The target is a PAS/PAC sensor hybrid histidine kinase from Burkholderiaceae, possibly a single domain of it.

Target sequence: MTTVLFVDDHQDAADSLSAIATALGHHSAVAYDGASAVRLAAETAFDLIFLDVSLPDEDGRDTCERIRVGASQNATVIALTGYAEIRGTQEMQKFDDCFIKPLDIDELESLLNGRG

Starting minibinder: EVVVLEVDEIRRNGKLTREQIRDLSGGRPVRIRIRGRDYDIQVERIHNRGNRRIFVARIPDDDDPRDRIVVIIVDRDDDDEDVYIFILNRYRRR

A model of the two together, with the target as the first chain:
């Protein structure tokens, strides 16, 4: 069982992934902006965080940095990016991995079970 | 705002007709009976991979429809279709 946070301003998408993780037997939470994500990650030590790079209030890379100095500092942080973005850039090195949206269910399940 | 999801109910041997599964896959409303009540389920997201199809929808006619999400997993094996229905409570500030 993994405690996972989904951070995405697209509420239906974030809720959907959280619902699937919960149905698969994991604890999950959702934040819809960077400030909420940082606050929640400071209150709860998450094992895994999916973090949209394009958040409405701040850059997801800055959100990642703020998370890494708190209670969730040991979390695996996975960036989610739009299709047009180029993965593998130096700007994505702050994250443990980077996936193009929409997140594949097989990848989600693998990360939840294996901490990929 | 912070949202937490929690499982309320699981139906491991849920029965959906082939027509209902086809309608879910096509994004059409499907009436599903849960605990003796009928719900019109409008799928918001569909996730497909291999033999597994996952539908996510909100329950519109509950006491507070924004507080409940249904996840339907159709797991197709060559001989059988296994249907799992998860009713999730959605809590704010947890």
């Amino acid at each position: 069982m993994t405690t996972v946070l989904f951070v995405d301003d697209h509420q239906d998408a974030a809720d959907s992934l959280s619902a699937i993780a919960t149905a698969l037997g994991h604890h999950s939470a959702v934040a819809y902006d960077g400030a909420s994500a940082v606050r929640l990650a400071a209150e709860t030590a998450f094992d895994l965080i999916f973090l949209d790079v394009s958040l409405p209030d701040e850059d997801g890379r800055d959100t990642c940095e703020r998370i890494r100095v708190g209670a969730s500092q040991n979390a695996t942080v996975i960036a989610l990016t739009g299709y047009a973005e180029i993965r593998g850039t130096q700007e994505m090195q702050k994250f443990d991995d980077c996936f193009i949206k929409p997140l594949d269910i097989d990848e989600l399940e693998s990360l939840l079970n294996g901490r990929g | 705002e912070v949202v937490v999801l929690e499982v309320d109910e699981i139906r491991r041997n849920g029965k959906l007709t082939r027509e209902q599964i086809r309608d879910l896959s096509g994004g059409r409303p499907v009436r599903i009976r849960i605990r003796g009540r009928d719900y019109d389920i409008q799928v918001e997201r569909i996730h497909n991979r291999g033999n597994r199809r996952i539908f996510v929808a909100r329950i519109p006619d509950d006491d507070d429809p924004r507080d409940r999400i249904v996840v339907i997993i159709v797991d197709r094996d060559d001989d059988d279709e296994d249907v799992y229905i998860f009713i999730l409570n959605r809590y704010r500030r947890r």

All structures and binding effects described here are computed, not measured.

The first mutant carries E44P, in the binder's third strand, where the glutamate lies near the like charge of target D12. Predicted binding is about level with the reference, the best design so far, which stays the starting sequence. Proline makes no lasting contact, and binder R45, H47 and R49 each lose one, perhaps offsetting any relief from repulsion.

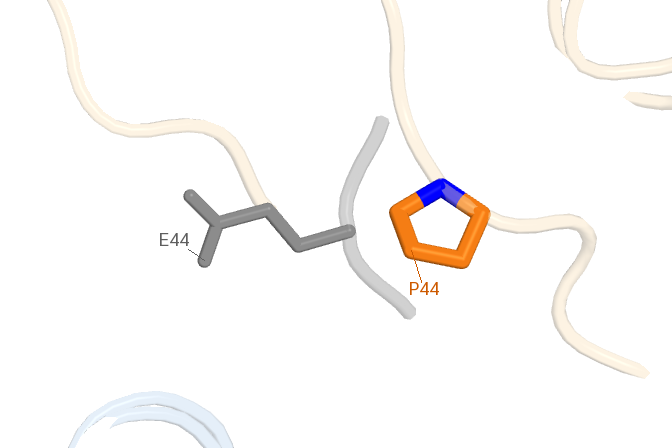
E44P, with no target residue near enough to draw; close-ups show old side chains in gray, new ones in orange and target residues in blue. Dashes in these pictures mark polar contacts in a single prediction; the discussion ignores those that don't recur across predictions.

I54K and V56F alter the fourth strand, where both old residues rest against target I20 and V56 also meets S16. This mutant is a poorer predicted binder and cannot be placed reliably. A charge or a bulky ring may fit badly against I20, but the two effects cannot be separated.

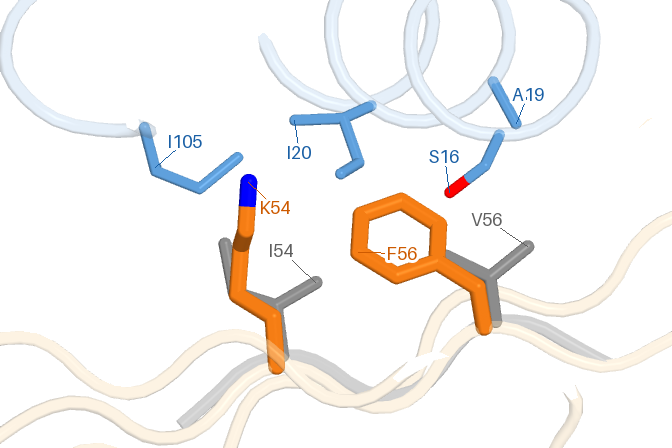
I54K and V56F laid onto the reference pose, with target S16, A19, I20 and I105.

E44F returns to the glutamate beside target D12. The predicted gain is large, and the mutant becomes the reference. F44 lies against target D12 and S16. Since proline also removed the charge without benefit, the ring's added contact probably matters, along with its better suitability for a strand.

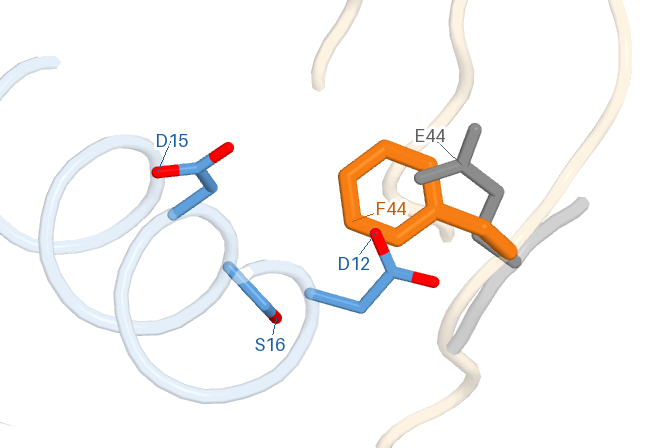
E44F with target D12, D15 and S16.

F44Y adds a hydroxyl to that ring, while V71Y enlarges a fifth-strand valine touching target A19 and A23. The calculation strongly disfavors the pair and finds no dependable binding position. Tyrosine may be too large for the space over the alanines, though F44Y could share the blame.

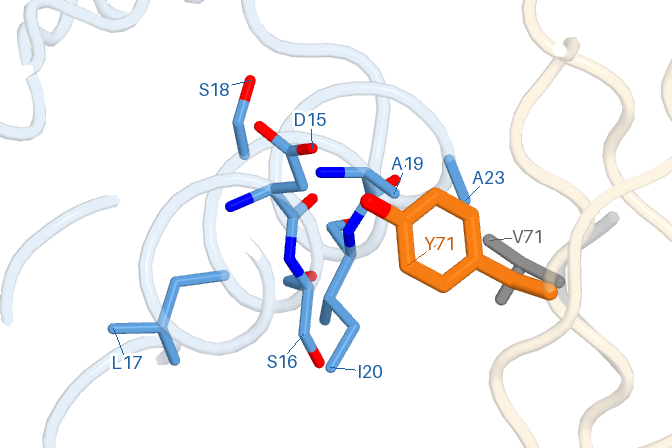
V71Y laid onto the reference pose, with nearby target residues including A19, I20 and A23.

L5V shortens a first-strand leucine covering target S18, A19 and T22, and R58I removes an arginine that forms salt bridges with target D12 and D15. A large predicted loss follows, with the binding mode left uncertain. Isoleucine cannot pair with the aspartates, a plausible cause, although valine's shorter reach may contribute.

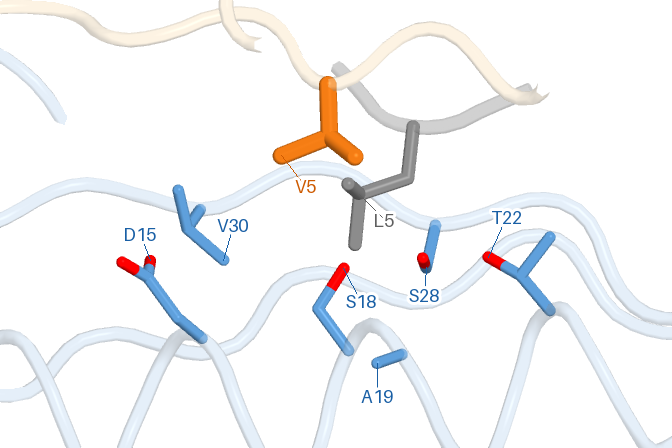
L5V with target D15, S18, A19, T22, S28 and V30.

L5H changes the same leucine, together with V7F at a valine touching target T22. The calculation is essentially indifferent, so the reference stands. H5 only grazes target S28, while F7 keeps the T22 contact. The leucine's contacts therefore appear dispensable, at least alongside the larger residue at 7.

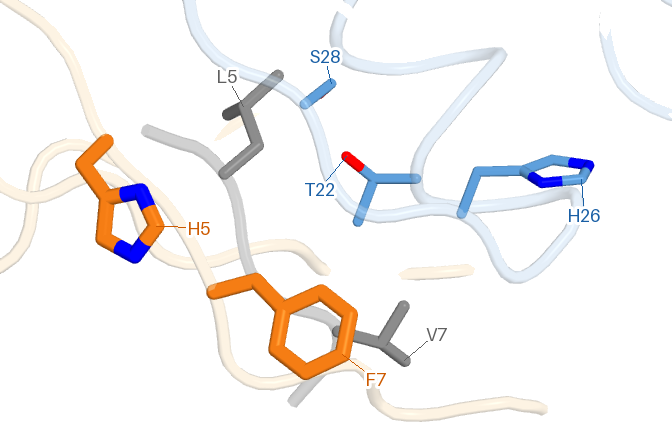
L5H and V7F with target T22, H26 and S28.

V4A trims a valine that brushes target H27, S28 and A29, and V71M lengthens the one over target A19 and A23. The result is a much poorer predicted binder. A4 still skims S28 and A29. M71 additionally reaches target I20, but binder I54 and V56 lose that residue, and binder R52 loses its salt bridge to target E109. Methionine may be crowding out its neighbours.

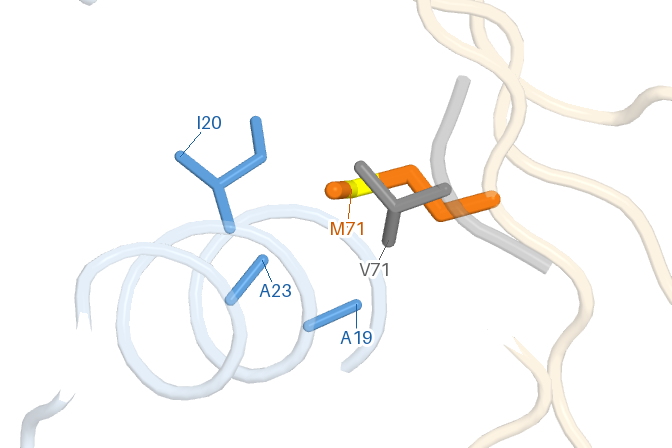
V71M with target A19, I20 and A23.

E1G replaces the N-terminal residue, whose backbone hydrogen-bonds to target S36, and L5F replaces the leucine over target S18, A19 and T22. The calculation favors this mutant, and both replacements enter the reference. G1 makes a backbone-to-backbone hydrogen bond with target Y32, and F5 adds target D15 to the leucine's contacts, though binder I69 loses target A19. Longer strand pairing, broader coverage of the helix, or both could explain the gain.

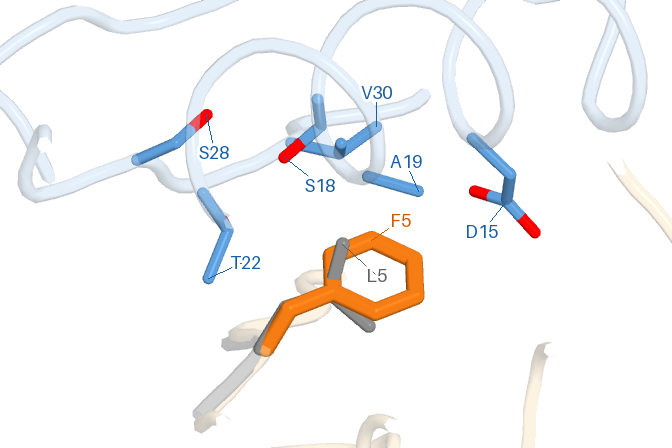
L5F with target D15, S18, A19, T22, S28 and V30.

V3I alters a residue that pairs through its backbone with target V30 and leans on Y32. With it comes R90F, at a sixth-strand arginine that forms a salt bridge with target D15 and a hydrogen bond with Y32. The outcome is a predicted loss. I3 preserves the valine's contacts, but F90 scarcely reaches D15. Losing the arginine's polar bonds is the likelier cause, even though binder R58 picks up a bridge to D15.

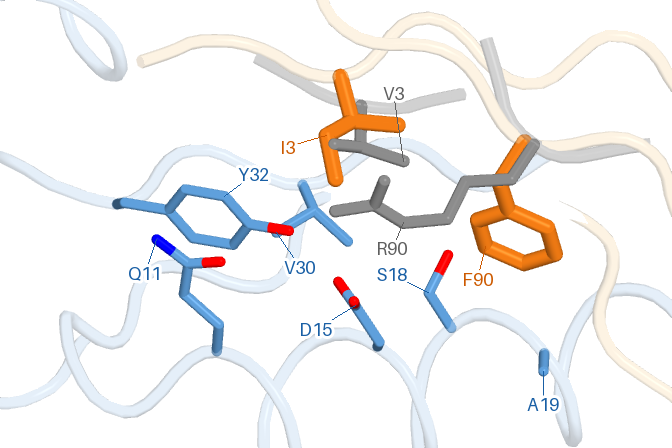
V3I and R90F with nearby target residues including D15, V30 and Y32.

V7A shrinks a valine now only lightly touching target T22, and L88F enlarges a sixth-strand leucine seated on target A19 and T22. Predicted binding falls sharply, and the complex has no trustworthy arrangement. The ring may not fit against the helix, though V7A is not tested alone.

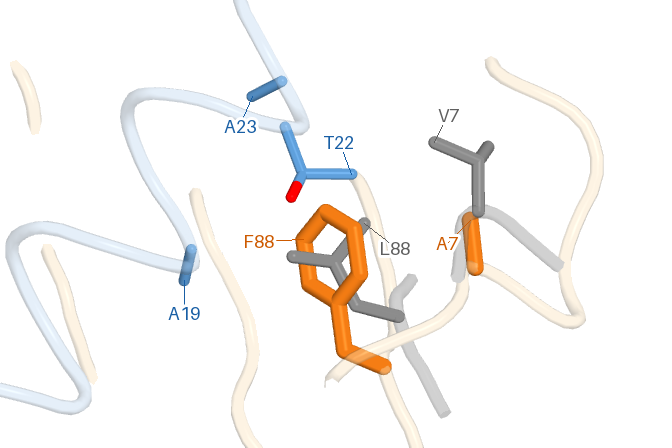
L88F and V7A with target A19, T22 and A23.

R93L changes a residue near the binder's C-terminus that has no stable target contact in the reference. It brings neither a predicted gain nor a loss and is not kept. Leucine makes no steady contact either, which fits the neutral result.

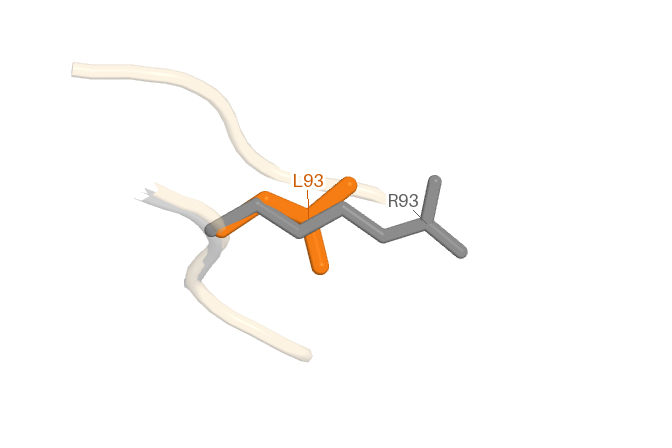
R93L, with no target residue near enough to draw.

F44Y recurs at the ring against target D12, now with R94M at the terminal arginine, whose backbone hydrogen-bonds to target R39. The pair is disfavored by the calculation. Y44 still meets D12, whereas M94 only brushes R39. The lost bond may be responsible, but a cost from the hydroxyl cannot be excluded.

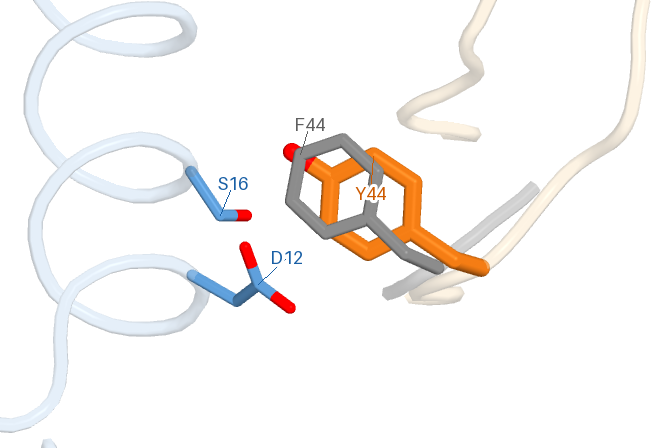
F44Y with target D12 and S16.

R49Y replaces a third-strand arginine that forms salt bridges with target D104 and D106, and L88W replaces the leucine on target A19 and T22. This is a far poorer predicted binder, with no reliable placement. The bridges are given up, and a second aromatic residue at 88 accompanies a large loss, suggesting limited room there.

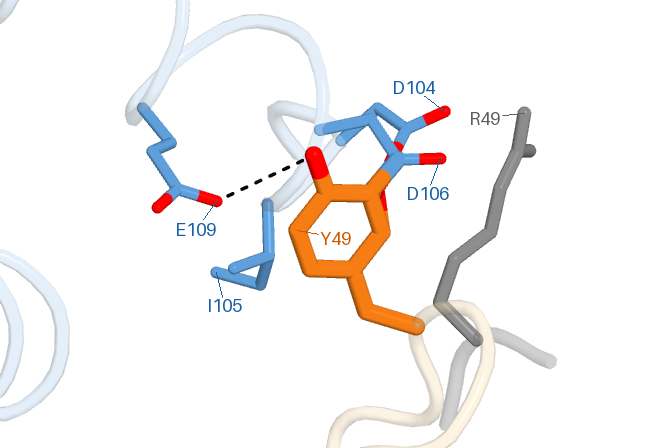
R49Y with target D104, I105, D106 and E109.

E6I changes a glutamate that skims target T22, and R52K changes the fourth-strand arginine paired with target E109. The calculation disfavors them. K52 keeps the salt bridge, I6 has no persistent contact, and binder G1 loses its bond to target Y32. These contacts do not clearly assign the loss to either replacement.

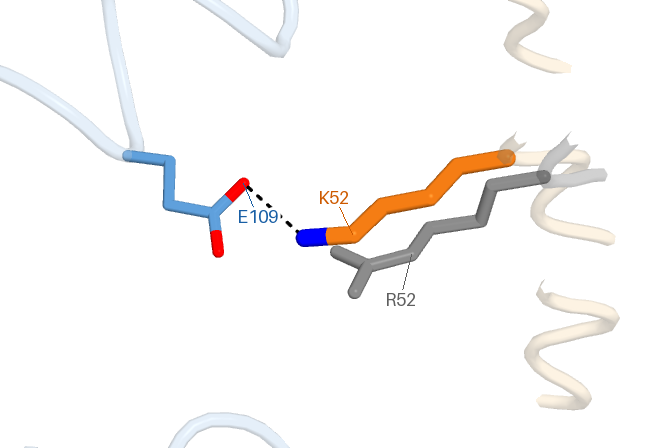
R52K with target E109.

R45N and R49A remove third-strand arginines, the former lying on target A13 and S16, the latter bridging to target D104 and D106. The mutant is a better predicted binder and takes over as the reference. N45 hydrogen-bonds to S16, A49 contacts target I105, and binder R52 gains a bridge to D106. Shorter side chains may fit more closely while R52 partly covers the lost charge pairing. The R49 bridges seem expendable, which points further toward L88W in the earlier loss.

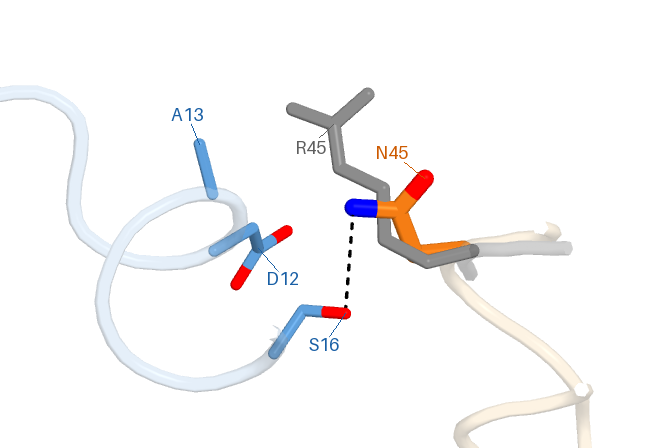
R45N with target D12, A13 and S16.

V4I enlarges the valine at the fringe of target S28 and A29, while F86M replaces a sixth-strand ring resting on target A23. Together they give a predicted loss. Both positions keep their contacts, but binder V7 loses target T22. Flexible methionine may support the interface less well than a rigid ring, though the contacts offer little explanation.

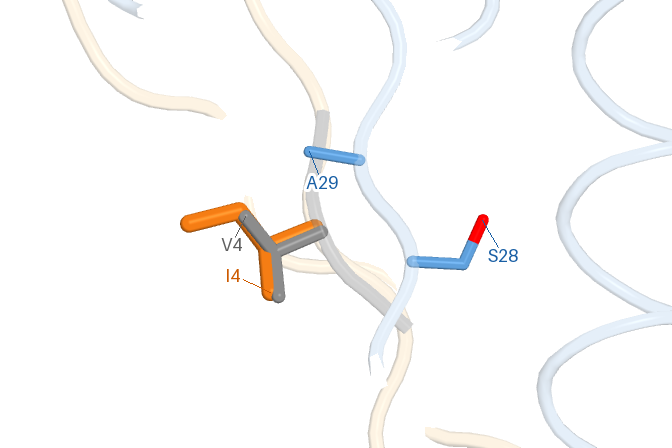
V4I with target S28 and A29.

V7L replaces the valine on target T22, and H47F replaces a histidine that hydrogen-bonds to target S16 and touches I20 and I105. Predicted binding hardly moves, and the reference is retained. F47 contacts target S16, L17, I20 and I105 without the hydrogen bond, while L7 has only a glancing contact with T22. Added nonpolar contact may balance what is lost.

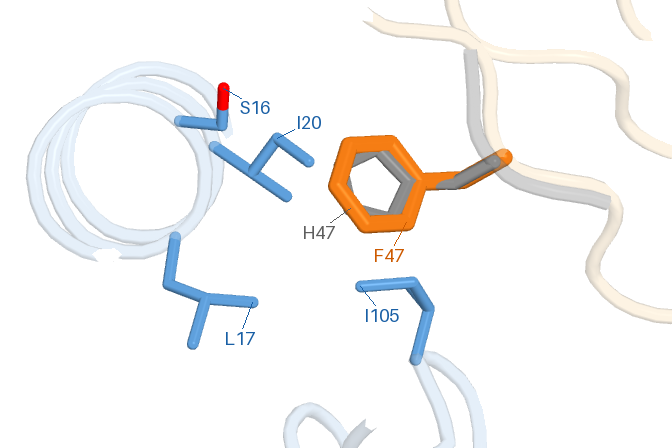
H47F with target S16, L17, I20 and I105.

L88A truncates the leucine on target A19 and T22, and R94Q changes the terminal arginine, now just brushing target R39. The mutant is a poorer predicted binder. A88 hardly reaches A19, Q94 holds no contact, and binder G1 loses its bond to target Y32. Alanine probably leaves a gap that leucine filled.

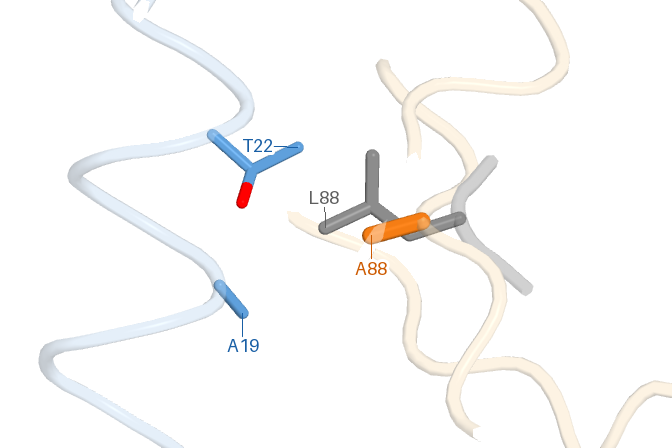
L88A with target A19 and T22.

The best design overall carries E1G, L5F, E44F, R45N and R49A. It is a far better predicted binder than the start, with a confidently modelled interface.

Final sequence: GVVVFEVDEIRRNGKLTREQIRDLSGGRPVRIRIRGRDYDIQVFNIHNAGNRRIFVARIPDDDDPRDRIVVIIVDRDDDDEDVYIFILNRYRRR

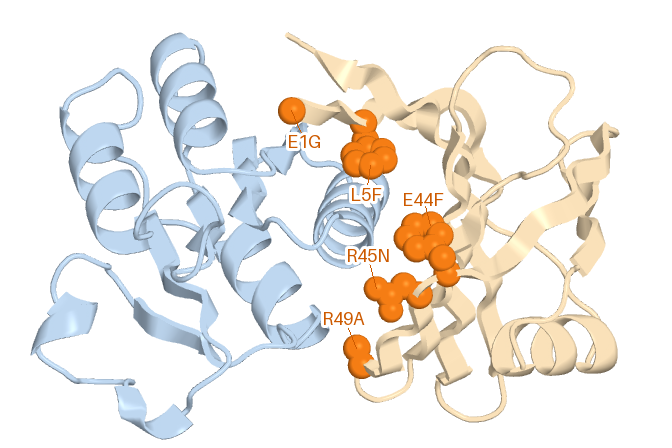
The final complex, with the target in pale blue, the binder in pale orange and side chains that differ from the start as orange spheres.

For this target, the predictions favor a sheet laid across the helix running from target D12 to A23, with backbone bonds from binder G1 and V3 to target Y32 and V30. The centre calls for nonpolar side chains of matched size: binder I54 and V56 against target I20, and binder F5, V71, F86 and L88 over the patch formed by target A19, T22 and A23. Phenylalanine at 44, in place of an acid beside target D12, is the only gain isolated to one replacement.

Around that centre, the favored design has binder N45 and H47 hydrogen-bonding to target S16, and a small residue at 49 against target I105. Binder arginines meet the target's acids: R58 with D12, R90 with D15, and R52 with D106 and E109. Binder positions 7, 47 and 93 appear more tolerant.

The calculations argue against enlarging V71, making L88 aromatic or very small, adding charge or bulk at 54 and 56, and making R58 or R90 nonpolar. Each of these cautions rests on paired replacements, so the individual costs remain inferred.